The target was an ATP/GTP-binding protein from Pseudonocardia.

Target sequence: MWLWIDGGPAAAGPISVTATAGAASVTATAHLSEVEWAMGPPGGTVQCSGPGTPWTGQEGPSPDCGYTYLQRSLPVRTAGAGRWTITATSVWTVTWSGASNGGPVTGEQVVRVPNQTTLAVDEVQVLVGGDGS

Starting binder sequence: SIAAFAAALDENNTKQRKELFSKIAEEIFESFKKQYEEKKRRFRRRGGESREERRELEEELREIEELPEEFRKKMLKLL

The predicted pose of the binder on its target:
Amino acid sequence: MWLWIDGGPAAAGPISVTATAGAASVTATAHLSEVEWAMGPPGGTVQCSGPGTPWTGQEGPSPDCGYTYLQRSLPVRTAGAGRWTITATSVWTVTWSGASNGGPVTGEQVVRVPNQTTLAVDEVQVLVGGDGS
Amino acid sequence: SIAAFAAALDENNTKQRKELFSKIAEEIFESFKKQYEEKKRRFRRRGGESREERRELEEELREIEELPEEFRKKMLKLL
Repeated sequence: MWLWIDGGPAAAGPISVTATAGAASVTATAHLSEVEWAMGPPGGTVQCSGPGTPWTGQEGPSPDCGYTYLQRSLPVRTAGAGRWTITATSVWTVTWSGASNGGPVTGEQVVRVPNQTTLAVDEVQVLVGGDGS
Repeated sequence: SIAAFAAALDENNTKQRKELFSKIAEEIFESFKKQYEEKKRRFRRRGGESREERRELEEELREIEELPEEFRKKMLKLL
């Protein structure tokens, strides 16, 4: 499966903002450091260094962010829903620098933004000697 | 074969981003307020302040208090 964050620059950055009031000013810059994917199955996690590549019908695995389900989303596995709950957490690093008559101001913080959806997985790749349940 | 999945940007995700970045704005401006309070404390140690020095400190504080709203306005245009 190809995994990606949709929504353009606002969803993936970078974002930069400058505010001023008299002698005081600050510039903050936010960039996407990683996306943490929880795909539903126990241990079904993927950490991607970027927003992923949008799928538009390409063949083959994702070049930068992918996952392969080994278990169908059976109701017994999904609390009756028949769908995996997928959580994509965007991890932003925000840095700022500014100045006033009192001197320079700098700092850094990490911001985590979760997003959820669901997916029905009715087919899985069967491994030799494995179970495709 | 290959299934594709996208985490679409929805209204709830946009709201969460705005709230989290607003907290960053508050931290930035607390840093500027800390500098102002430090400067004010140094003037008190010198045995007081002139009328001109007090006016400059009050203007600096007013400028620092305006930054959060300007920052928020500009950030919201990008999100």

All structures were computed rather than measured, so every effect on binding described here is a prediction.

## Variant 1: D10M

Binder Asp10, in the first helix, only grazed target Asn115. D10M likely left complex formation about unaffected, according to the prediction, and the starting design remained the running best. Met10 found no lasting partner, which suggested that the added hydrophobic surface went unused.

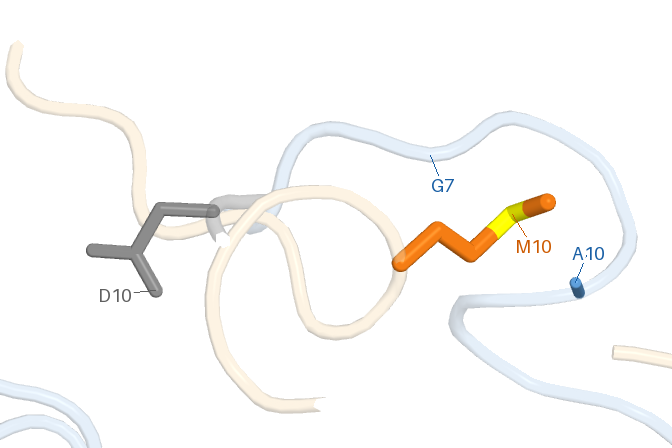
D10M near target Gly7 and Ala10, with the old binder overlaid on the new pose, the old side chain gray, the new one orange and target residues blue. In every panel, a dashed line is a polar contact in that particular model; the description keeps to bonds found in a majority of the models.

## Variant 2: E60V+L67E+E70D

In the binder's second helix, Leu67 rested against target Ala19, Thr20, Ala21 and Ala24, while Glu60 brushed target Asn101 and Gly102, and Glu70 brushed Ala19 and Thr20. Benchmarked against the running best, E60V+L67E+E70D ranked lower for predicted binding. No reliable pose emerged. A charge at position 67 may have been costly among the target's alanines, although that replacement was not tested alone.

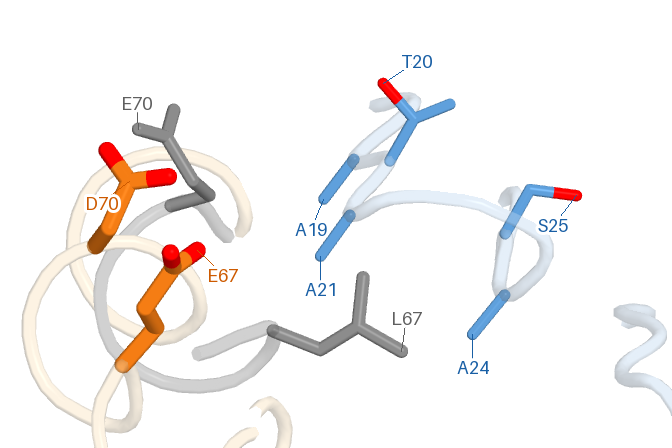
L67E and E70D overlaid on the earlier pose, near target Ala19, Thr20, Ala21 and Ala24.

## Variant 3: L67H

L67H changed only the binder leucine covering that alanine-rich patch. Predicted binding with L67H worsened, and the binder could not be placed with confidence. The flat, polar imidazole was probably a poor substitute for leucine against methyl groups that offer no hydrogen bonds.

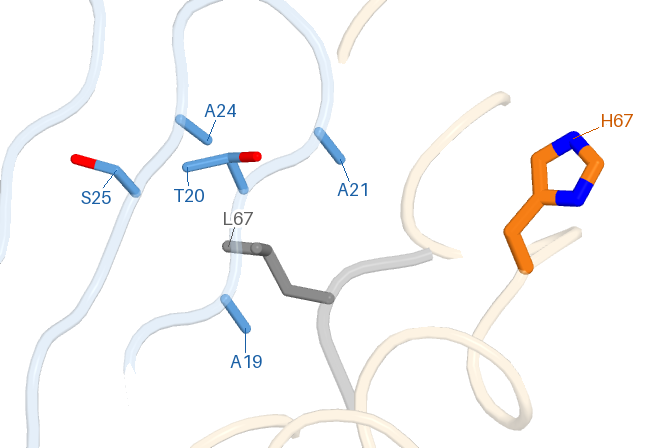
L67H overlaid on the earlier pose, near target Ala19, Thr20, Ala21 and Ala24.

## Variant 4: A8V+D10T+F32H

Binder Phe32, in the first helix, lay against target Val26, Gly98, Ala99, Ser100 and Val105. Binder Ala8 and Asp10 lightly touched target Asp6 and Asn115, respectively. The computed result for A8V+D10T+F32H was weaker binding to the target. The new contacts were uncertain, but a more polar ring between the target's valines was a plausible cause, inseparable here from the other replacements.

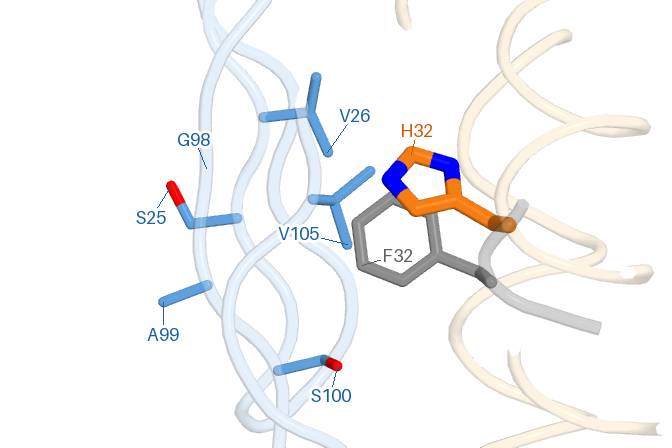
F32H beside target Val26, Gly98, Ala99, Ser100 and Val105.

## Variant 5: F32N+K74V

This pair replaced binder Phe32 together with Lys74, which contacted target Val17 and hydrogen-bonded to the backbone of Thr18. Given F32N+K74V, predicted binding to the target dropped. The model gave no dependable pose. Asparagine lacks the broad nonpolar face of phenylalanine, and a valine side chain cannot donate a hydrogen bond, so either loss could have mattered.

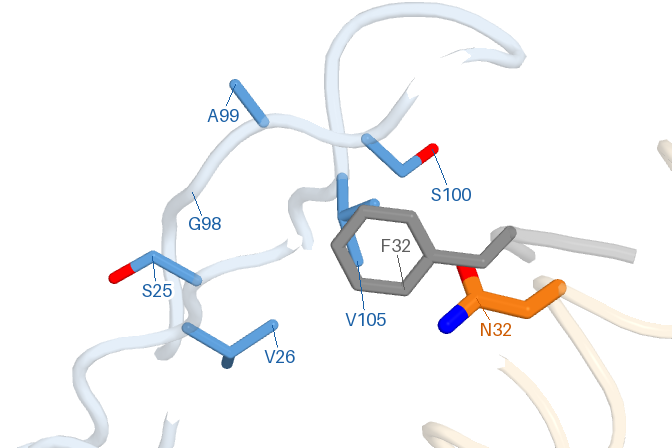
F32N beside target Val26, Gly98, Ala99, Ser100 and Val105.

## Variant 6: A8V+S31D

Ala8, in the binder's N-terminal loop, skimmed target Asp6, and binder Ser31 sat against target Val105. When A8V+S31D was introduced, the prediction was looser binding. The bound arrangement remained unresolved. A carboxylate beside a valine may have been unfavorable, though a contribution from A8V could not be excluded.

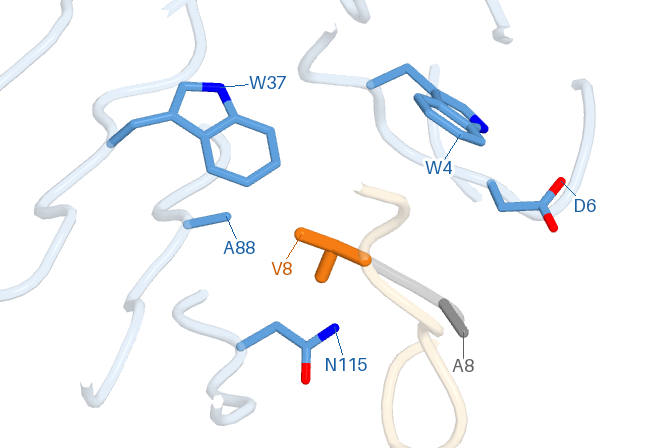
A8V overlaid on the earlier pose, near target Trp4, Asp6, Trp37, Ala88 and Asn115.

## Variant 7: Q16M+E63L+E66Y

Binder Glu63 met target Ala21 and Gly22 and hydrogen-bonded to the backbone of Ala23. Binder Gln16 made marginal contact with target Val113 and Pro114, as did binder Glu66 with Ala21. In the model, Q16M+E63L+E66Y likely disfavored complex formation, and by a wide margin. No trustworthy pose was obtained. Leucine cannot reproduce the side-chain hydrogen bond to this target turn, which offered one possible explanation.

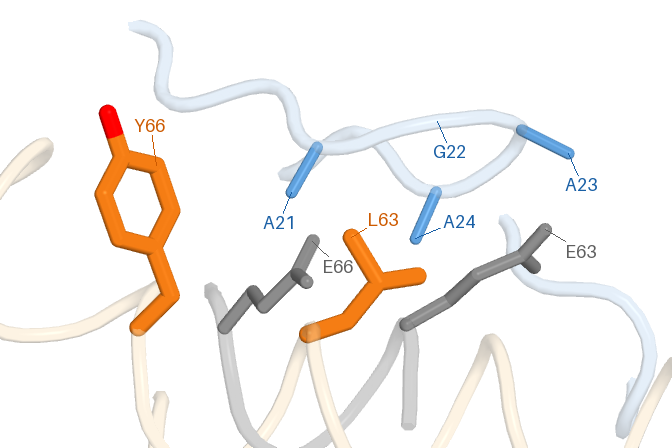
E63L and E66Y beside target Ala21, Gly22, Ala23 and Ala24.

## Variant 8: A7S+S22E+L67V

Binder Ala7 formed backbone hydrogen bonds with target Trp4 and Asp6 and leaned on Trp37. Binder Ser22 had no steady partner, and Leu67 covered the target's alanine patch. Benchmarked against the running best, A7S+S22E+L67V ranked higher for predicted binding, and all three replacements were carried forward.

The pose shifted. Ser7 made a backbone hydrogen bond with target Asn115, Val67 kept the patch and added target Val26, and Glu22 stayed free of the target. Backbone pairing with target Trp2 passed from binder Phe5 to Ala4. With so much rearranged, no single replacement could be credited.

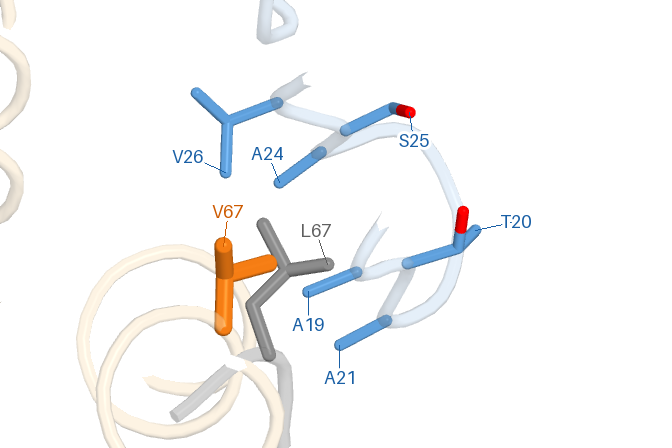
L67V beside target Ala19, Thr20, Ala21, Ala24 and Val26.

## Variant 9: V67L

V67L restored the binder's original leucine where valine had touched target Ala19, Thr20, Ala21, Ala24 and Val26. Predicted binding with V67L improved, giving a running best that retained only A7S+S22E.

Leu67 had the same partners, and its longer side chain presumably filled the space better. Binder Leu20 and Phe71 gained contact with target Val113 and Ala19, respectively, while binder Ser31 and Glu66 lost target Val105 and Ala21. The preceding gain therefore seemed to have come from A7S, S22E or both.

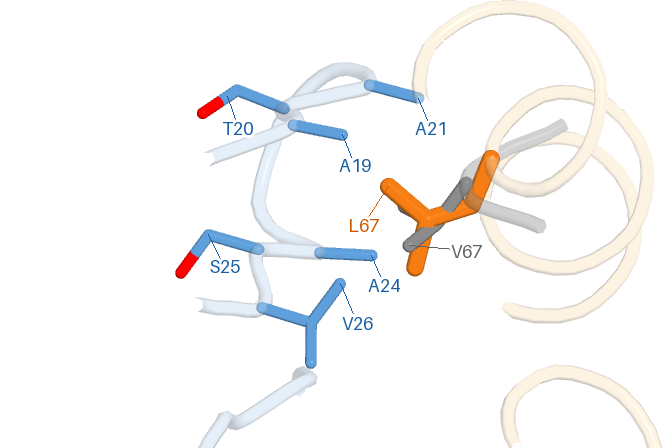
V67L beside target Ala19, Thr20, Ala21, Ala24 and Val26.

## Variant 10: F32I+E63L

Binder Phe32 now contacted target Val26, Ala99, Ser100 and Val105, and Glu63 still hydrogen-bonded to the target turn at Ala23. The computation for F32I+E63L gave much weaker binding.

Ile32 kept both valines and reached target Trp96 but lost Ala99 and Ser100. Leu63 lost the hydrogen bond and scarcely met the turn. Both variants containing E63L had fared much worse, hinting at a need for a polar group there, although neither isolated it.

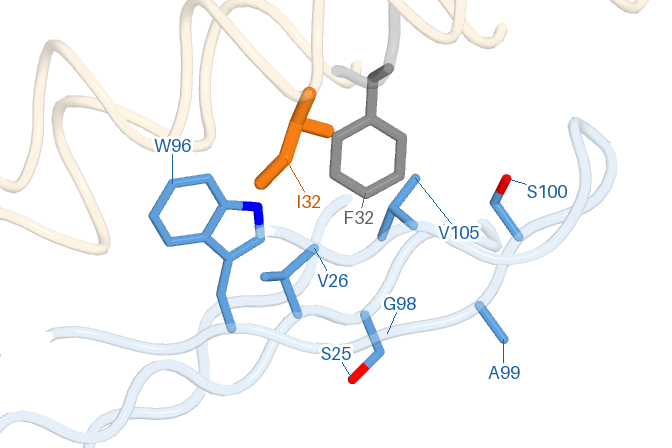
F32I beside target Val26, Trp96, Ala99, Ser100 and Val105.

## Variant 11: E27I+E63D

Glu27, in the binder's first helix, lay against target Trp96 and Gln109, while binder Glu63 engaged the turn from target Ala21 to Ala23. Given E27I+E63D, predicted binding to the target rose, and both replacements joined the running best.

Ile27 kept the same neighbors, probably offering the tryptophan ring a more suitable nonpolar surface. The shorter Asp63 preserved the hydrogen bond to the Ala23 backbone. Binder Ala8 also settled against target Asp6, and binder Phe71 against target Val26. The share of each replacement remained unknown.

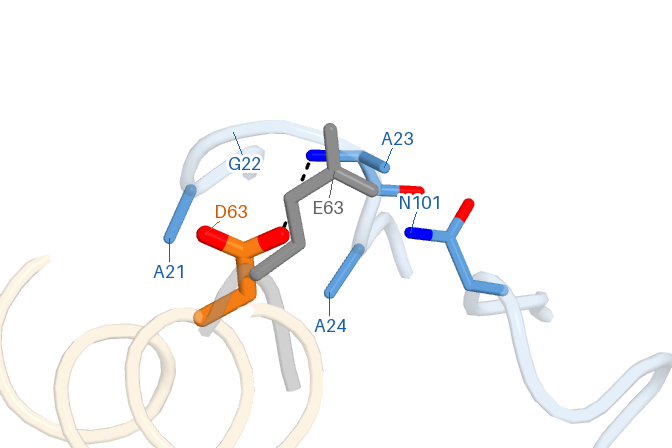
E63D beside target Ala21, Gly22, Ala23, Ala24 and Asn101.

## Variant 12: F71L

Phe71, in the binder's second helix, spanned target Val17, Ala19, Val26 and Ala28. Introducing F71L led to looser predicted binding. Leu71 only brushed Val17 and Ala19, and the first helix's contacts were reshuffled, with binder Lys23 losing its hydrogen bond to the backbone of target Arg112. Leucine appeared too small to bridge the strands as the ring had.

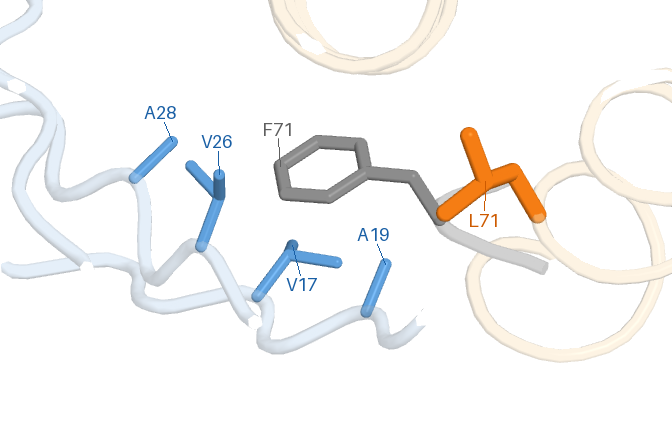
F71L beside target Val17, Ala19, Val26 and Ala28.

## Variant 13: Q35S

Binder Gln35 hydrogen-bonded to target Ser100 and the backbone of Pro104, and touched Gly102, Gly103 and Val105. As modelled, Q35S likely left complex formation essentially unaffected, and it was not retained. Ser35 lost both bonds, but binder Glu60 formed one with target Ser100. That bond may have compensated, or the originals may have offered little advantage over bonds to water.

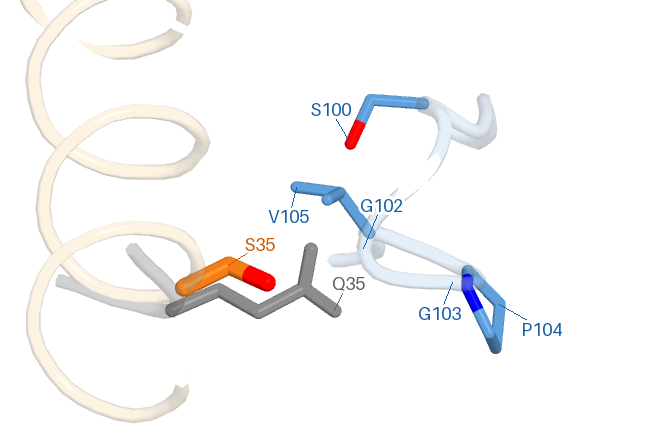
Q35S beside target Ser100, Gly102, Gly103, Pro104 and Val105.

## Variant 14: F5L+A6G+K33F

In the binder's loop, Phe5 and Ala6 grazed target Trp2 and Trp4, with Phe5 also near Met1. Binder Lys33 had no stable target contact. Benchmarked against the running best, F5L+A6G+K33F ranked about equally for predicted binding and was set aside.

Leu5 nestled against target Met1, Leu3 and Ile86 and paired with the Trp2 backbone, whereas Gly6 and Phe33 gained nothing. Losses elsewhere, including that between binder Ile28 and target Trp96, may have offset this.

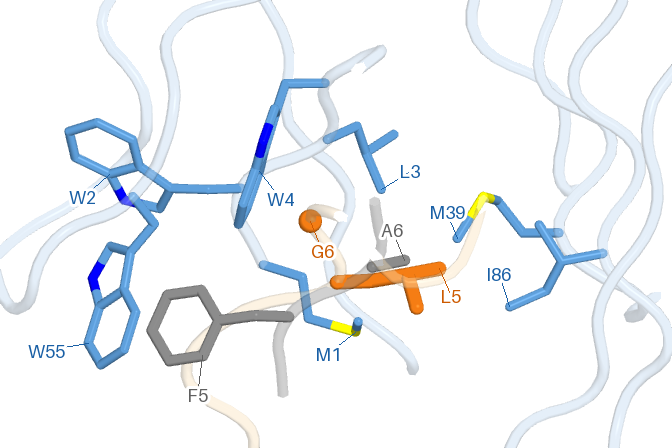
F5L and A6G beside target Met1, Trp2, Leu3, Trp4 and Ile86.

## Variant 15: F5L+A8G

Here the loosely engaged binder Phe5 was replaced along with Ala8, which rested on target Asp6. Predicted binding with F5L+A8G held, and the running best stood. Leu5 contacted target Met1 and Ile86, while Gly8 hardly reached Asp6. The effects may have cancelled, or both may have been small.

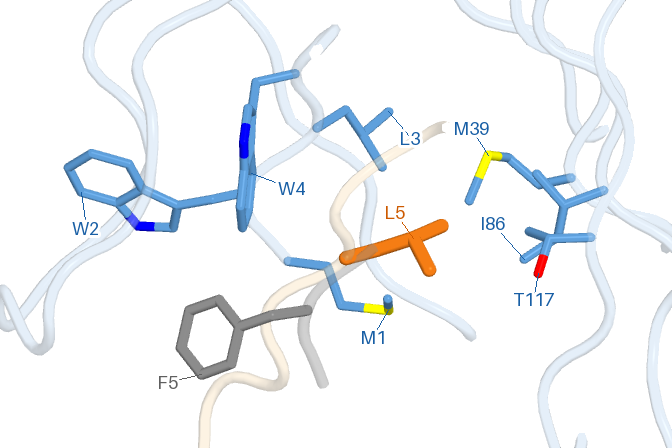
F5L beside target Met1, Trp2, Leu3, Trp4 and Ile86.

## Variant 16: A6F+R17S

Binder Ala6 made glancing contact with target Trp2 and Trp4, as did binder Arg17 with target Gly7 and Ala10. Given A6F+R17S, predicted binding stayed about level, and neither replacement was kept. Phe6 lay against target Trp37, Ile86 and Thr117, and Ser17 hydrogen-bonded to the Ala10 backbone. The contacts did not explain why these additions brought no gain.

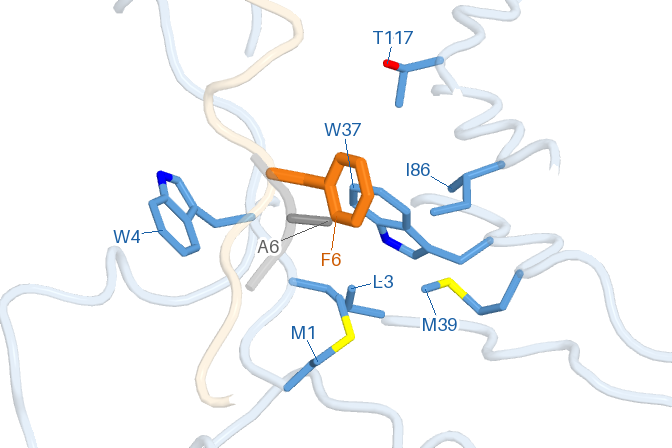
A6F beside target Trp4, Trp37, Ile86 and Thr117.

## Variant 17: F5W+L67Y

Binder Phe5 skimmed target Met1, Trp2 and Trp4, while Leu67 covered the target's alanine patch and Val26. With F5W+L67Y, predicted binding to the target dropped sharply. Trp5 contacted target Met1 and Leu119, but Tyr67 had no steady partner, and binder Ser31 lost its hydrogen bond to target Trp96. Tyrosine was perhaps too bulky for the patch, although F5W may also have contributed.

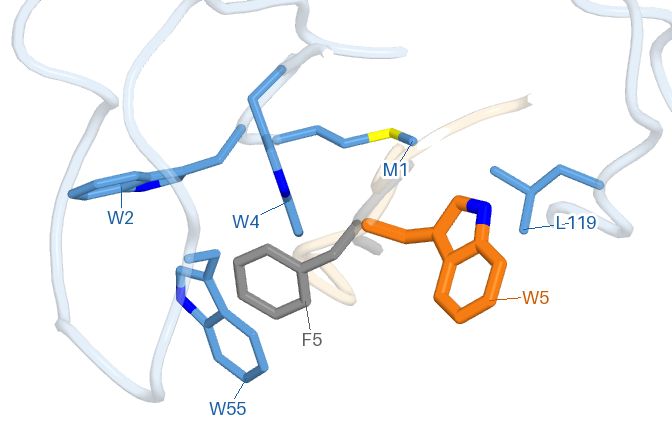
F5W beside target Met1, Trp2, Trp4, Trp55 and Leu119.

## The final design and the target's preferences

The overall best was variant 11, which carried A7S+S22E+E27I+E63D. It ranked far above the start for predicted binding, and its interface was modelled with confidence.

Final binder sequence: SIAAFASALDENNTKQRKELFEKIAEIIFESFKKQYEEKKRRFRRRGGESREERRELEEELRDIEELPEEFRKKMLKLL

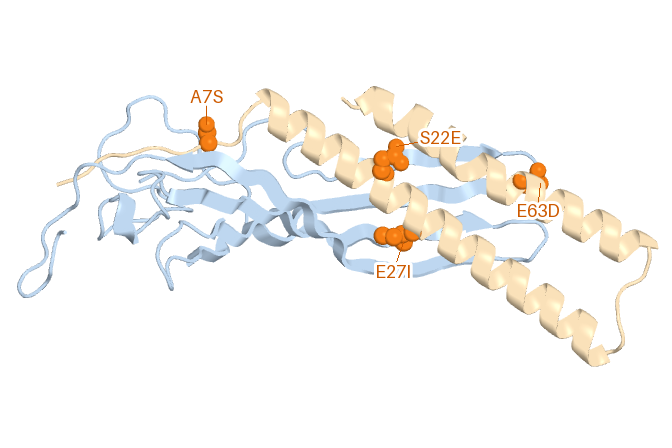
The final complex, with the target pale blue, the binder pale orange and side chains that differ from the start as orange spheres.

The predictions favored two helices laying nonpolar side chains across the target's strands. The clearest evidence concerned binder position 67, where leucine outperformed valine and histidine on the alanine patch, and position 71, where phenylalanine outperformed leucine. Combined replacements gave less direct support for binder Phe32 between target Val26 and Val105, binder Ile27 against target Trp96, and a hydrogen-bonding aspartate or glutamate at binder position 63 beside the target's Ala23 backbone. A7S+S22E was favored as a pair. Binder Leu20, Ile24, Ile28 and Met75 extended the nonpolar face but were never varied.

The predictions argued against shrinking binder Phe71 and, mostly from combined replacements, against charged or aromatic residues at position 67, smaller or more polar ones at 32, and leucine at 63. Binder positions 5, 6, 10, 17, 33 and 35 accepted some replacements without benefit, even where new contacts formed. What the models favored was a well-fitted hydrophobic face, with a polar side chain kept beside the target's turn at Ala23.